# Design review: a minibinder against a bacterial GIY-YIG domain-containing protein

The binder covers a mixed surface of helices, strand and loops on its target, a bacterial GIY-YIG domain-containing protein. The target's helices present mostly charged and polar side chains. Beside them runs a loop with aromatic and aliphatic residues, while a strand and further, largely polar loops complete the site.

Target sequence: MTFTFTLHKESLKRKFAVYVVVARSSDNTKLYVGKTGDNNDGCNPLISRCGNHFSYNKMHSQIRNHLDDHEERDYIYVFDHFDDYPEDDTVRRTYIDKINEMERWLNEEIQKAIEGKKAVQLLNPFTGRGYLPKVEQEKRRTFRTANNSKKISSLVAAVVKQID

The starting design is a helical minibinder of 66 residues: MTEEELYRILIDFGSSPPGSDSMFEILYRMKEGIKEAGPELAQKVLDRVKKESEELYEYVMEELSK

Here is the predicted structure of the unmutated complex.
Amino acid sequence: MTFTFTLHKESLKRKFAVYVVVARSSDNTKLYVGKTGDNNDGCNPLISRCGNHFSYNKMHSQIRNHLDDHEERDYIYVFDHFDDYPEDDTVRRTYIDKINEMERWLNEEIQKAIEGKKAVQLLNPFTGRGYLPKVEQEKRRTFRTANNSKKISSLVAAVVKQID
Amino acid sequence: MTEEELYRILIDFGSSPPGSDSMFEILYRMKEGIKEAGPELAQKVLDRVKKESEELYEYVMEELSK
């Protein structure tokens, strides 16, 4: 048999992004929330993350590590971009802090959206471990703007549509 | 390694959900940053973190003990 898959051209762009992986089997759906919000070496595009999720390198294979049946599932990546990768390190720090908050916010909203759905599980719920200091939390809450709320809501709606 | 640099490494560790794609890289940076800072600077930064968030401090100390 000949198999194909499609890469959306936006997944190739070097931008800060958040995403939800929808891992579907005949019995259930598993979700995973992540970001492309990079360390010191740069911001790799989403497609690089997709490749790493299933590698045999345990440092990178977070999806494979969470799923014993990973080869029995089909995967859909739901994502949106925020900032372009900047050359200025000081601007880059702000965008890293922002994408970390968008990832946390998306995780929270996904947890709410799947509450009561018996066949749906978030693999990496943000359960409050590693709390930020209150001052840092307040600073990061300023990234939860109306425009970013629209992006988070649209992502959640798209994920729910994939579940149903 | 400066106090602020190590502090930001610990904050980045606290920002990531458990099981994040970048968690192994973040843990590596945290452990190497503490080693590079040396015991005096590391303790200063850990004391600062403890004052600001006991939960983050306990999480950091748990991971460092592994």
């Amino acid at each position: 048999m000949t198999f194909t898959f499609t890469l959306h051209k936006e997944s190739l762009k070097r931008k800060f992004a958040v995403y939800v992986v929808v891992a579907r089997s005949s019995d259930n759906t598993k979700l995973y929330v992540g970001k492309t919000g990079d360390n010191n070496d740069g911001c790799n595009p989403l497609i690089s993350r997709c490749g790493n999720h299933f590698s045999y390198n345990k440092m990178h294979s977070q999806i494979r590590n969470h799923l014993d049946d990973h080869e029995e599932r089909d995967y859909i990546y739901v994502f949106d971009h925020f900032d372009d990768y900047p050359e200025d390190d000081t601007v880059r720090r702000t965008y890293i802090d922002k994408i970390n908050e968008m990832e946390r916010w998306l995780n929270e909203e996904i947890q709410k959206a799947i509450e009561g759905k018996k066949a749906v599980q978030l693999l990496n719920p943000f359960t409050g471990r590693g709390y930020l200091p209150k001052v840092e939390q307040e600073k990061r809450r300023t990234f939860r703007t109306a425009n970013n709320s629209k992006k988070i809501s649209s992502l959640v709606a798209a994920v729910v549509k994939q579940i149903d | 390694m400066t106090e602020e640099e190590l502090y930001r490494i610990l904050i980045d560790f606290g920002s990531s959900p458990p099981g994040s794609d970048s968690m192994f890289e973040i843990l590596y940076r945290m452990k190497e940053g503490i080693k590079e800072a040396g015991p005096e600077l590391a303790q200063k930064v850990l004391d600062r973190v403890k004052k600001e968030s006991e939960e983050l401090y306990e999480y950091v100390m748990e991971e460092l003990s592994k």

All structures here are computed, and every statement about binding rests on a predicted score for the interface, with nothing measured. Each round edits the running best, and its edits are carried forward only if the variant ranks better.

## The binder's first loop and its flanking helices

In round 1, D21N+E25D+E52R ranks worse than the starting design. Before the edits, binder D21 hydrogen-bonds to target Y19, Y32 and H53, binder E25 grazes target N39, and binder E52 rests on target P133. The variant cannot be placed reliably on the target. Disturbing the aspartate's hydrogen bonds is a plausible cause, but the three edits cannot be separated.

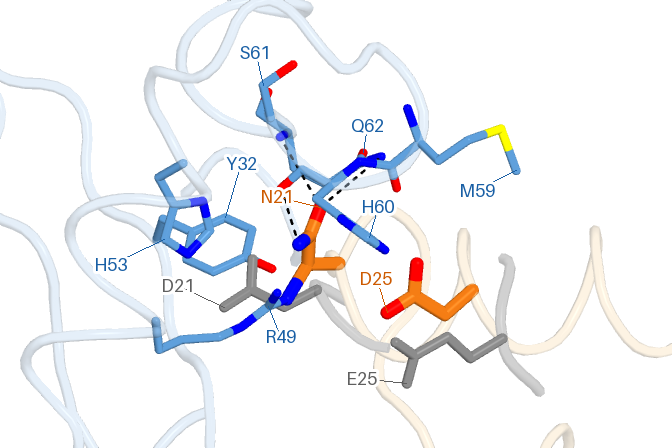
Binder edits D21N+E25D near target Y32, R49 and H53, with old side chains in gray, new ones in orange and target residues in blue. Only one of the repeated predictions is pictured each time, with dashes for its possible hydrogen bonds; some don't hold up in repeat predictions, and the text doesn't count them.

Round 2 tries G14W, which is predicted to impair binding. Binder G14, in helix 1, lies just within reach of target G130 and L132. The tryptophan variant has no dependable bound structure, which suggests too little room here for a large ring.

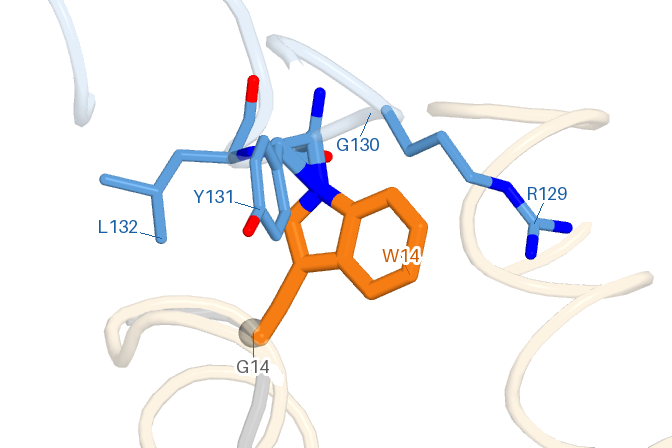
Binder edit G14W beside target R129, G130, Y131 and L132.

P17I, in round 3, comes out far ahead in the prediction. The proline in the binder's first loop lies against target E103 and F126; isoleucine keeps both and also reaches R104, N107 and N124. Its branched side chain probably fills this patch better, and removing proline may let the loop settle differently. Elsewhere, binder D21 and F24 gain contact with target Q62 and binder E25 pairs with target R49, although some earlier polar contacts disappear. P17I is carried forward.

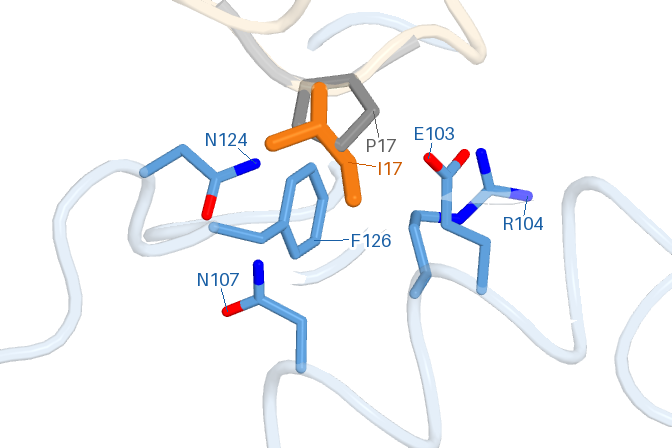
Binder edit P17I among target E103, R104, N107, N124 and F126.

Round 4 combines D12W+Y59L and ranks far worse than the running best. Binder D12 gives up its salt bridge to target R93, and the tryptophan hydrogen-bonds to target D38 instead. Binder position 59 leans on target Y131 as either tyrosine or leucine. The lost charge pair is the more visible suspect, though neither edit is tested alone.

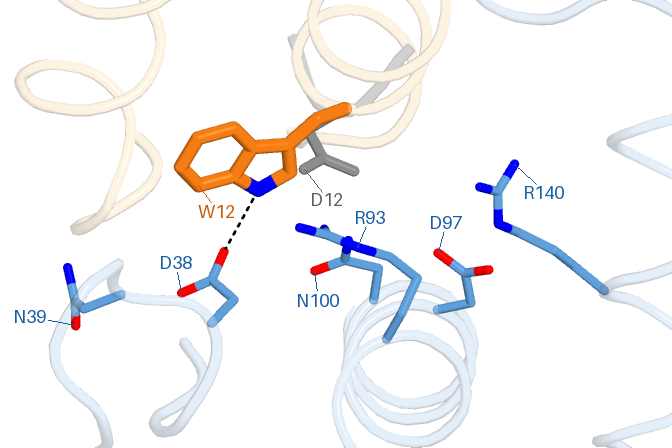
Binder edit D12W with target D38, R93 and D97.

In round 5, G19S is predicted to destabilize the complex greatly. Binder G19 only skims target Y32, Q62, H66 and N124, yet with serine there the binder has no trustworthy placement. The loop may need a backbone shape or a close approach that glycine allows most easily.

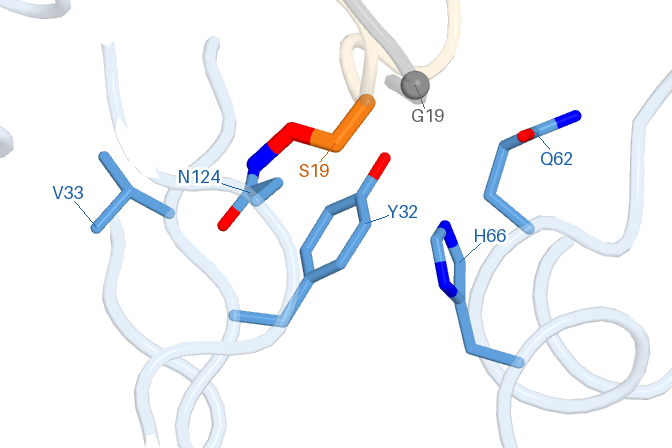
Binder edit G19S near target Y32, Q62, H66 and N124.

## The target's charged helices and the region around Q62

R8D+F24L+R29H, in round 6, is far inferior by the score. The edit at binder position 8 relieves like-charge crowding with target R93, K139 and R140, but sacrifices a salt bridge to target E136. Binder L24 touches target M59 and Q62 where phenylalanine touches H60 and Q62, and binder H29 adds a hydrogen bond to target N40. Losing the salt bridge, the aromatic ring or both may outweigh the gains.

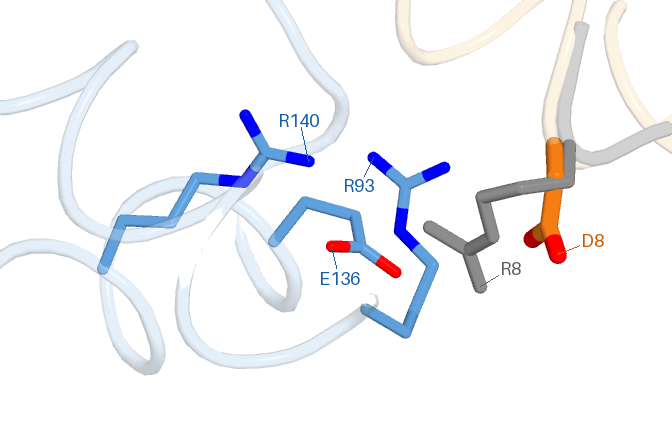
Binder edit R8D with target R93, E136 and R140.

Round 7 makes the single edit F24D, which comes out far behind in the prediction. The binder's ring no longer lies against target H60 and Q62; the aspartate contacts target M59 and hydrogen-bonds to Q62. Binder D21 also loses its hold on target Q62, and binder E25 its salt bridge to target R49. A short, charged group seems a poor substitute for a ring that helps seat its neighbours.

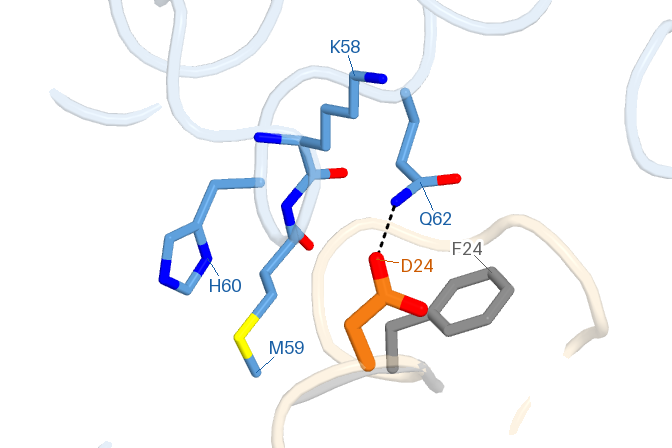
Binder edit F24D beside target M59, H60 and Q62.

In round 8, S15D+L56M+Y59F is predicted to improve binding. Binder D15 keeps the serine's hydrogen bonds to target N100 and, through its backbone, R104. It adds salt bridges to target R104 and R140, which plausibly more than offset the nearby negative charge of target D97. In binder helix 4, positions 56 and 59 leave target Y131, with M56 moving onto target L132 and P133 and F59 onto target G130. All three edits are carried forward, their separate shares unresolved by this round.

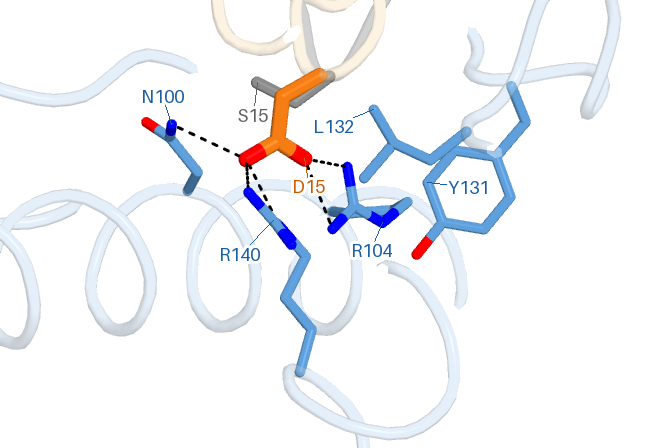
Binder edit S15D among target N100, R104, L132 and R140.

Round 9, I17F+D21N+S53M, ranks far worse. In the running best, binder I17 fits against target E103, N107 and F126, binder D21 hydrogen-bonds to target Y32, H53 and Q62, and binder S53 meets target P133. The variant yields no reliable complex to compare. D21N has now appeared in two losing combinations, which casts suspicion on it without isolating it.

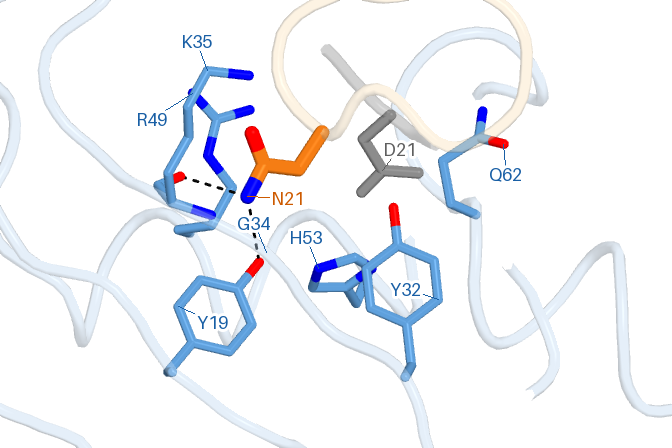
Binder edit D21N with target Y19, Y32, H53 and Q62.

D15W, in round 10, is predicted to impair binding severely. It removes the binder carboxylate that pairs with target R104 and R140, and the model finds no convincing way to dock the result. Both the missing charge and the bulk of the indole could contribute.

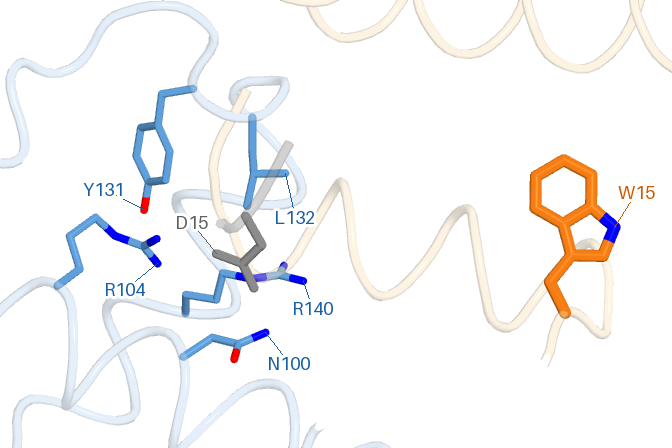
Binder edit D15W near target N100, R104 and R140, with the variant laid onto the earlier design's pose.

In round 11, S20T+E25K comes out far behind in the prediction. Binder T20 makes closer contact with target N124 than serine does. Reversing the charge at binder position 25 exchanges a salt bridge to target R49 for one to target D38, leaves the lysine near the positive R49, and removes a hydrogen bond to target H60. This suggests that R49 is the more valuable partner, although the threonine may share the blame.

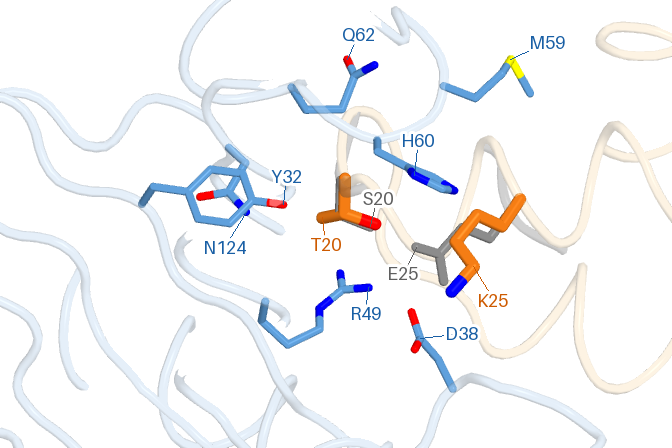
Binder edits S20T+E25K with target D38, R49, H60 and N124.

Round 12 tries D15R+F24Y+E55D, which is far inferior by the score. Beforehand, binder F24 rests on target Q62 and binder E55 only brushes the target loop from G128 to G130. The new contacts are unknown because the binder's placement is uncertain. A likely liability is binder R15, which brings positive charge to a site beside target R104 and R140.

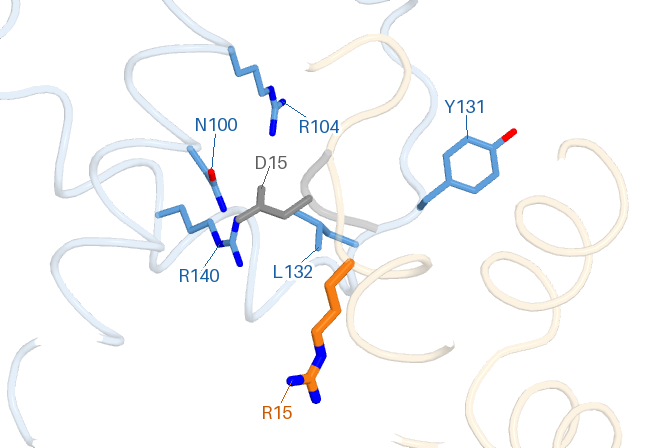
Binder edit D15R near target N100, R104 and R140.

D15S+F24L, in round 13, ranks worse. Serine at binder position 15 retains the hydrogen bonds to target N100 and R104 but cannot form the salt bridges. Binder L24 keeps contact with target Q62 and adds M59, while the binder's first loop gains hydrogen bonds to target H66 and N124. The missing charge could explain the decline, with the leucine's part unresolved.

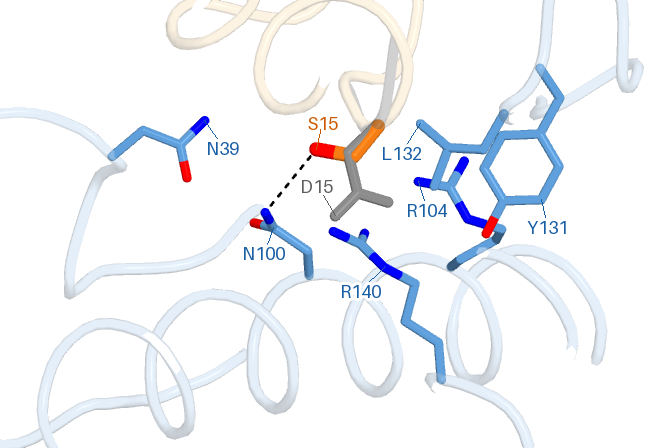
Binder edit D15S with target N100, R104, L132 and R140.

In round 14, D15A is predicted to destabilize the complex greatly. Alanine preserves the backbone hydrogen bond to target R104 and the contact with target L132, but loses the salt bridges and the hydrogen bond to target N100. Because this lone edit adds no bulk, it points to the value of the aspartate's polar interactions themselves. Serine's ability to keep the N100 bond may be why round 13 suffers less.

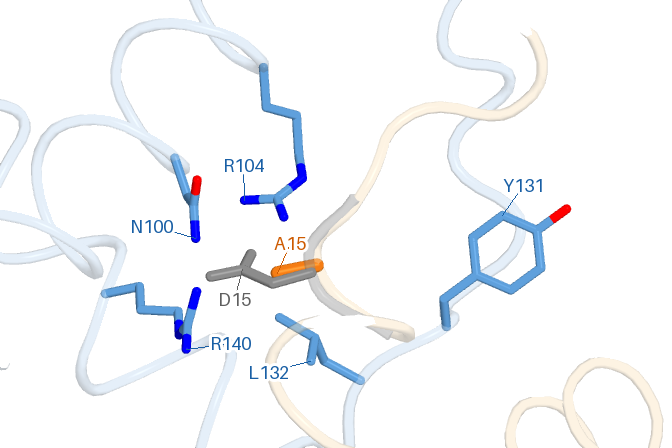
Binder edit D15A beside target N100, R104, L132 and R140.

Round 15 pairs D12Q+D15W and ranks far worse. The edits remove the binder acids that engage target R93, R104 and R140, and no credible bound arrangement emerges. Since D15W alone already does comparable harm in the prediction, the round says little about glutamine at binder position 12.

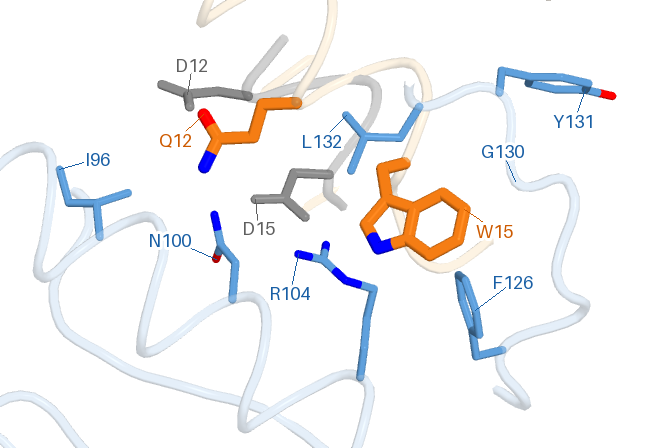
Binder edits D12Q+D15W near target I96, N100, R104 and L132.

## The target's loops around N39, H60 and F126

G14S+I17M+R29K, in round 16, comes out far behind in the prediction. Binder M17 meets the same target residues as isoleucine, namely E103, N107 and F126, while binder S14 and K29 make only glancing contact. Farther off, binder D21 and F24 lose their contacts with target Q62, even as binder G19 and S22 gain hydrogen bonds to target Y32 and D38, respectively. The binder may have shifted, but the contacts do not reveal which edit is responsible.

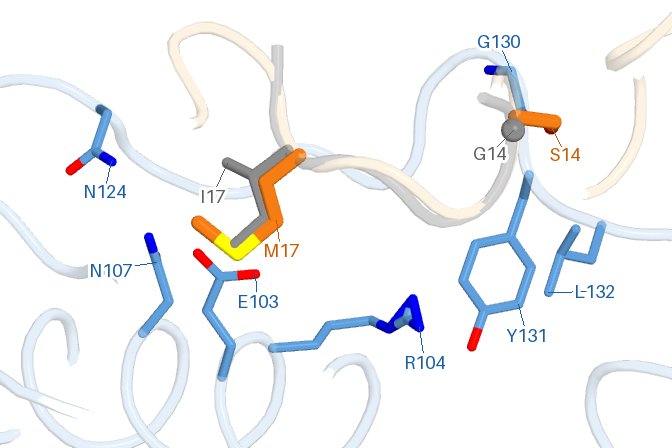
Binder edits G14S+I17M with target E103, N107, Y131 and L132.

In round 17, R29K+E32K is predicted to stabilize the complex. Binder R29 hardly reaches target N39 and N40, whereas the lysine donates a hydrogen bond to the backbone of N39. Binder position 32 has no persistent target contact before or after, so any effect is presumably indirect, through overall charge or the behaviour of helix 2. R29K forms no such bond in round 16, so it cannot take the credit alone. Both edits are carried forward.

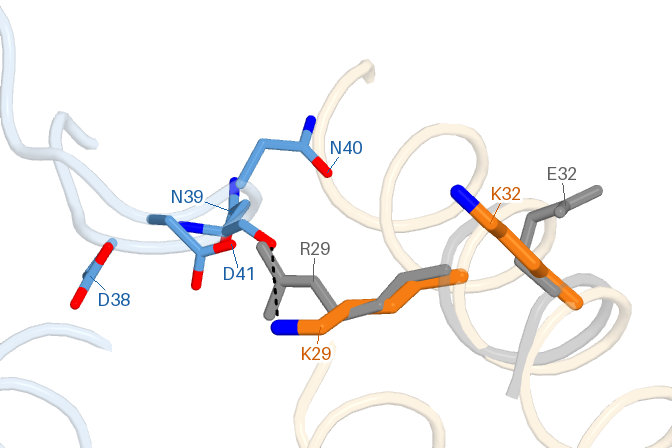
Binder edits R29K+E32K with target D38, N39, N40 and D41.

Round 18 tests F24Y, which ranks about level with the running best. Tyrosine stays against target Q62, though it lacks the phenylalanine's contact with target H60. Either aromatic ring appears acceptable, which also makes F24Y an unlikely cause of the drop in round 12. The running best keeps F24.

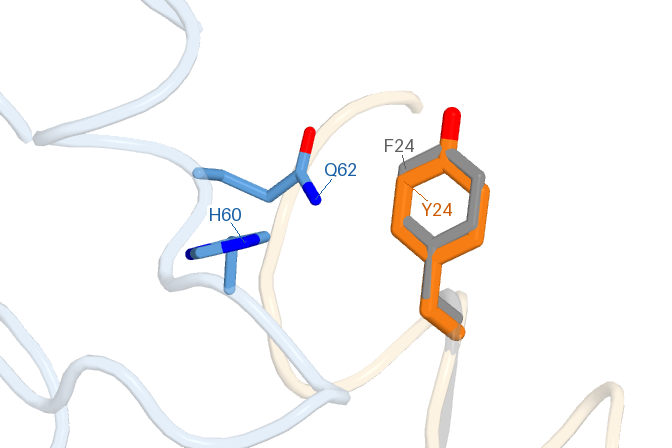
Binder edit F24Y beside target H60 and Q62.

In round 19, G19S, now made on the updated running best, is predicted to impair binding severely. Where glycine makes only faint contacts, serine hydrogen-bonds to target E103, and binder D21 gains hydrogen bonds to target Y19 and Y32. However, binder I17 comes away from target E103 and N107, and D21 loses its bond to the backbone of target Q62. Together with round 5, this suggests that a side chain here upsets the loop's fit at a cost that new hydrogen bonds do not repay.

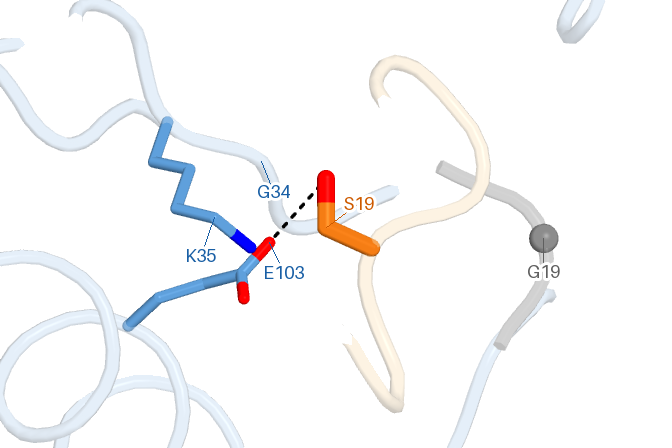
Binder edit G19S near target G34, K35 and E103, with the old binder laid onto the new pose.

## The whole interface

The best design overall comes from round 17. It carries S15D+P17I+R29K+E32K+L56M+Y59F, ranks far better than the starting design and has a confidently predicted interface.

Final sequence: MTEEELYRILIDFGDSIPGSDSMFEILYKMKKGIKEAGPELAQKVLDRVKKESEEMYEFVMEELSK

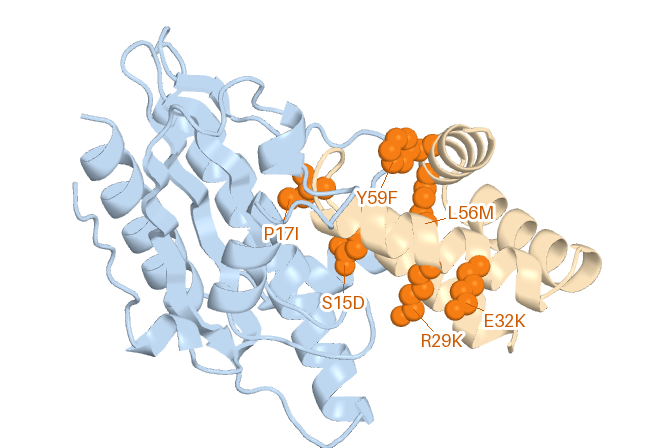
The final complex, with the target in pale blue, the binder in pale orange and the side chains that differ from the start as orange spheres.

The predictions favor a binder anchored by the end of helix 1 and the loop after it. Binder position 15 does best with aspartate, which pairs with target R104 and R140 and hydrogen-bonds to target N100. Position 17 favors isoleucine against target E103, N107 and F126, and position 19 favors glycine. In binder helix 2, position 24 is best served by phenylalanine or tyrosine against target Q62. Single edits support each of these preferences.

Combined edits give weaker support for keeping the binder's other interface acids: D12 facing target R93, D21 beside target Y32 and Q62, and E25 facing target R49. The predictions likewise favor binder M56 and F59 along the target loop from R129 to P133, and binder K29 near target N39 together with binder K32, though only as parts of the groups in which they arrive.

The changes to avoid in the binder, by these predictions, are a bulky residue at position 14, loss or reversal of the charge at 15, serine at 19, aspartate at 24 and probably lysine at 25. A new hydrogen bond is worth little in these models when it comes with lost packing around binder positions 17 and 24.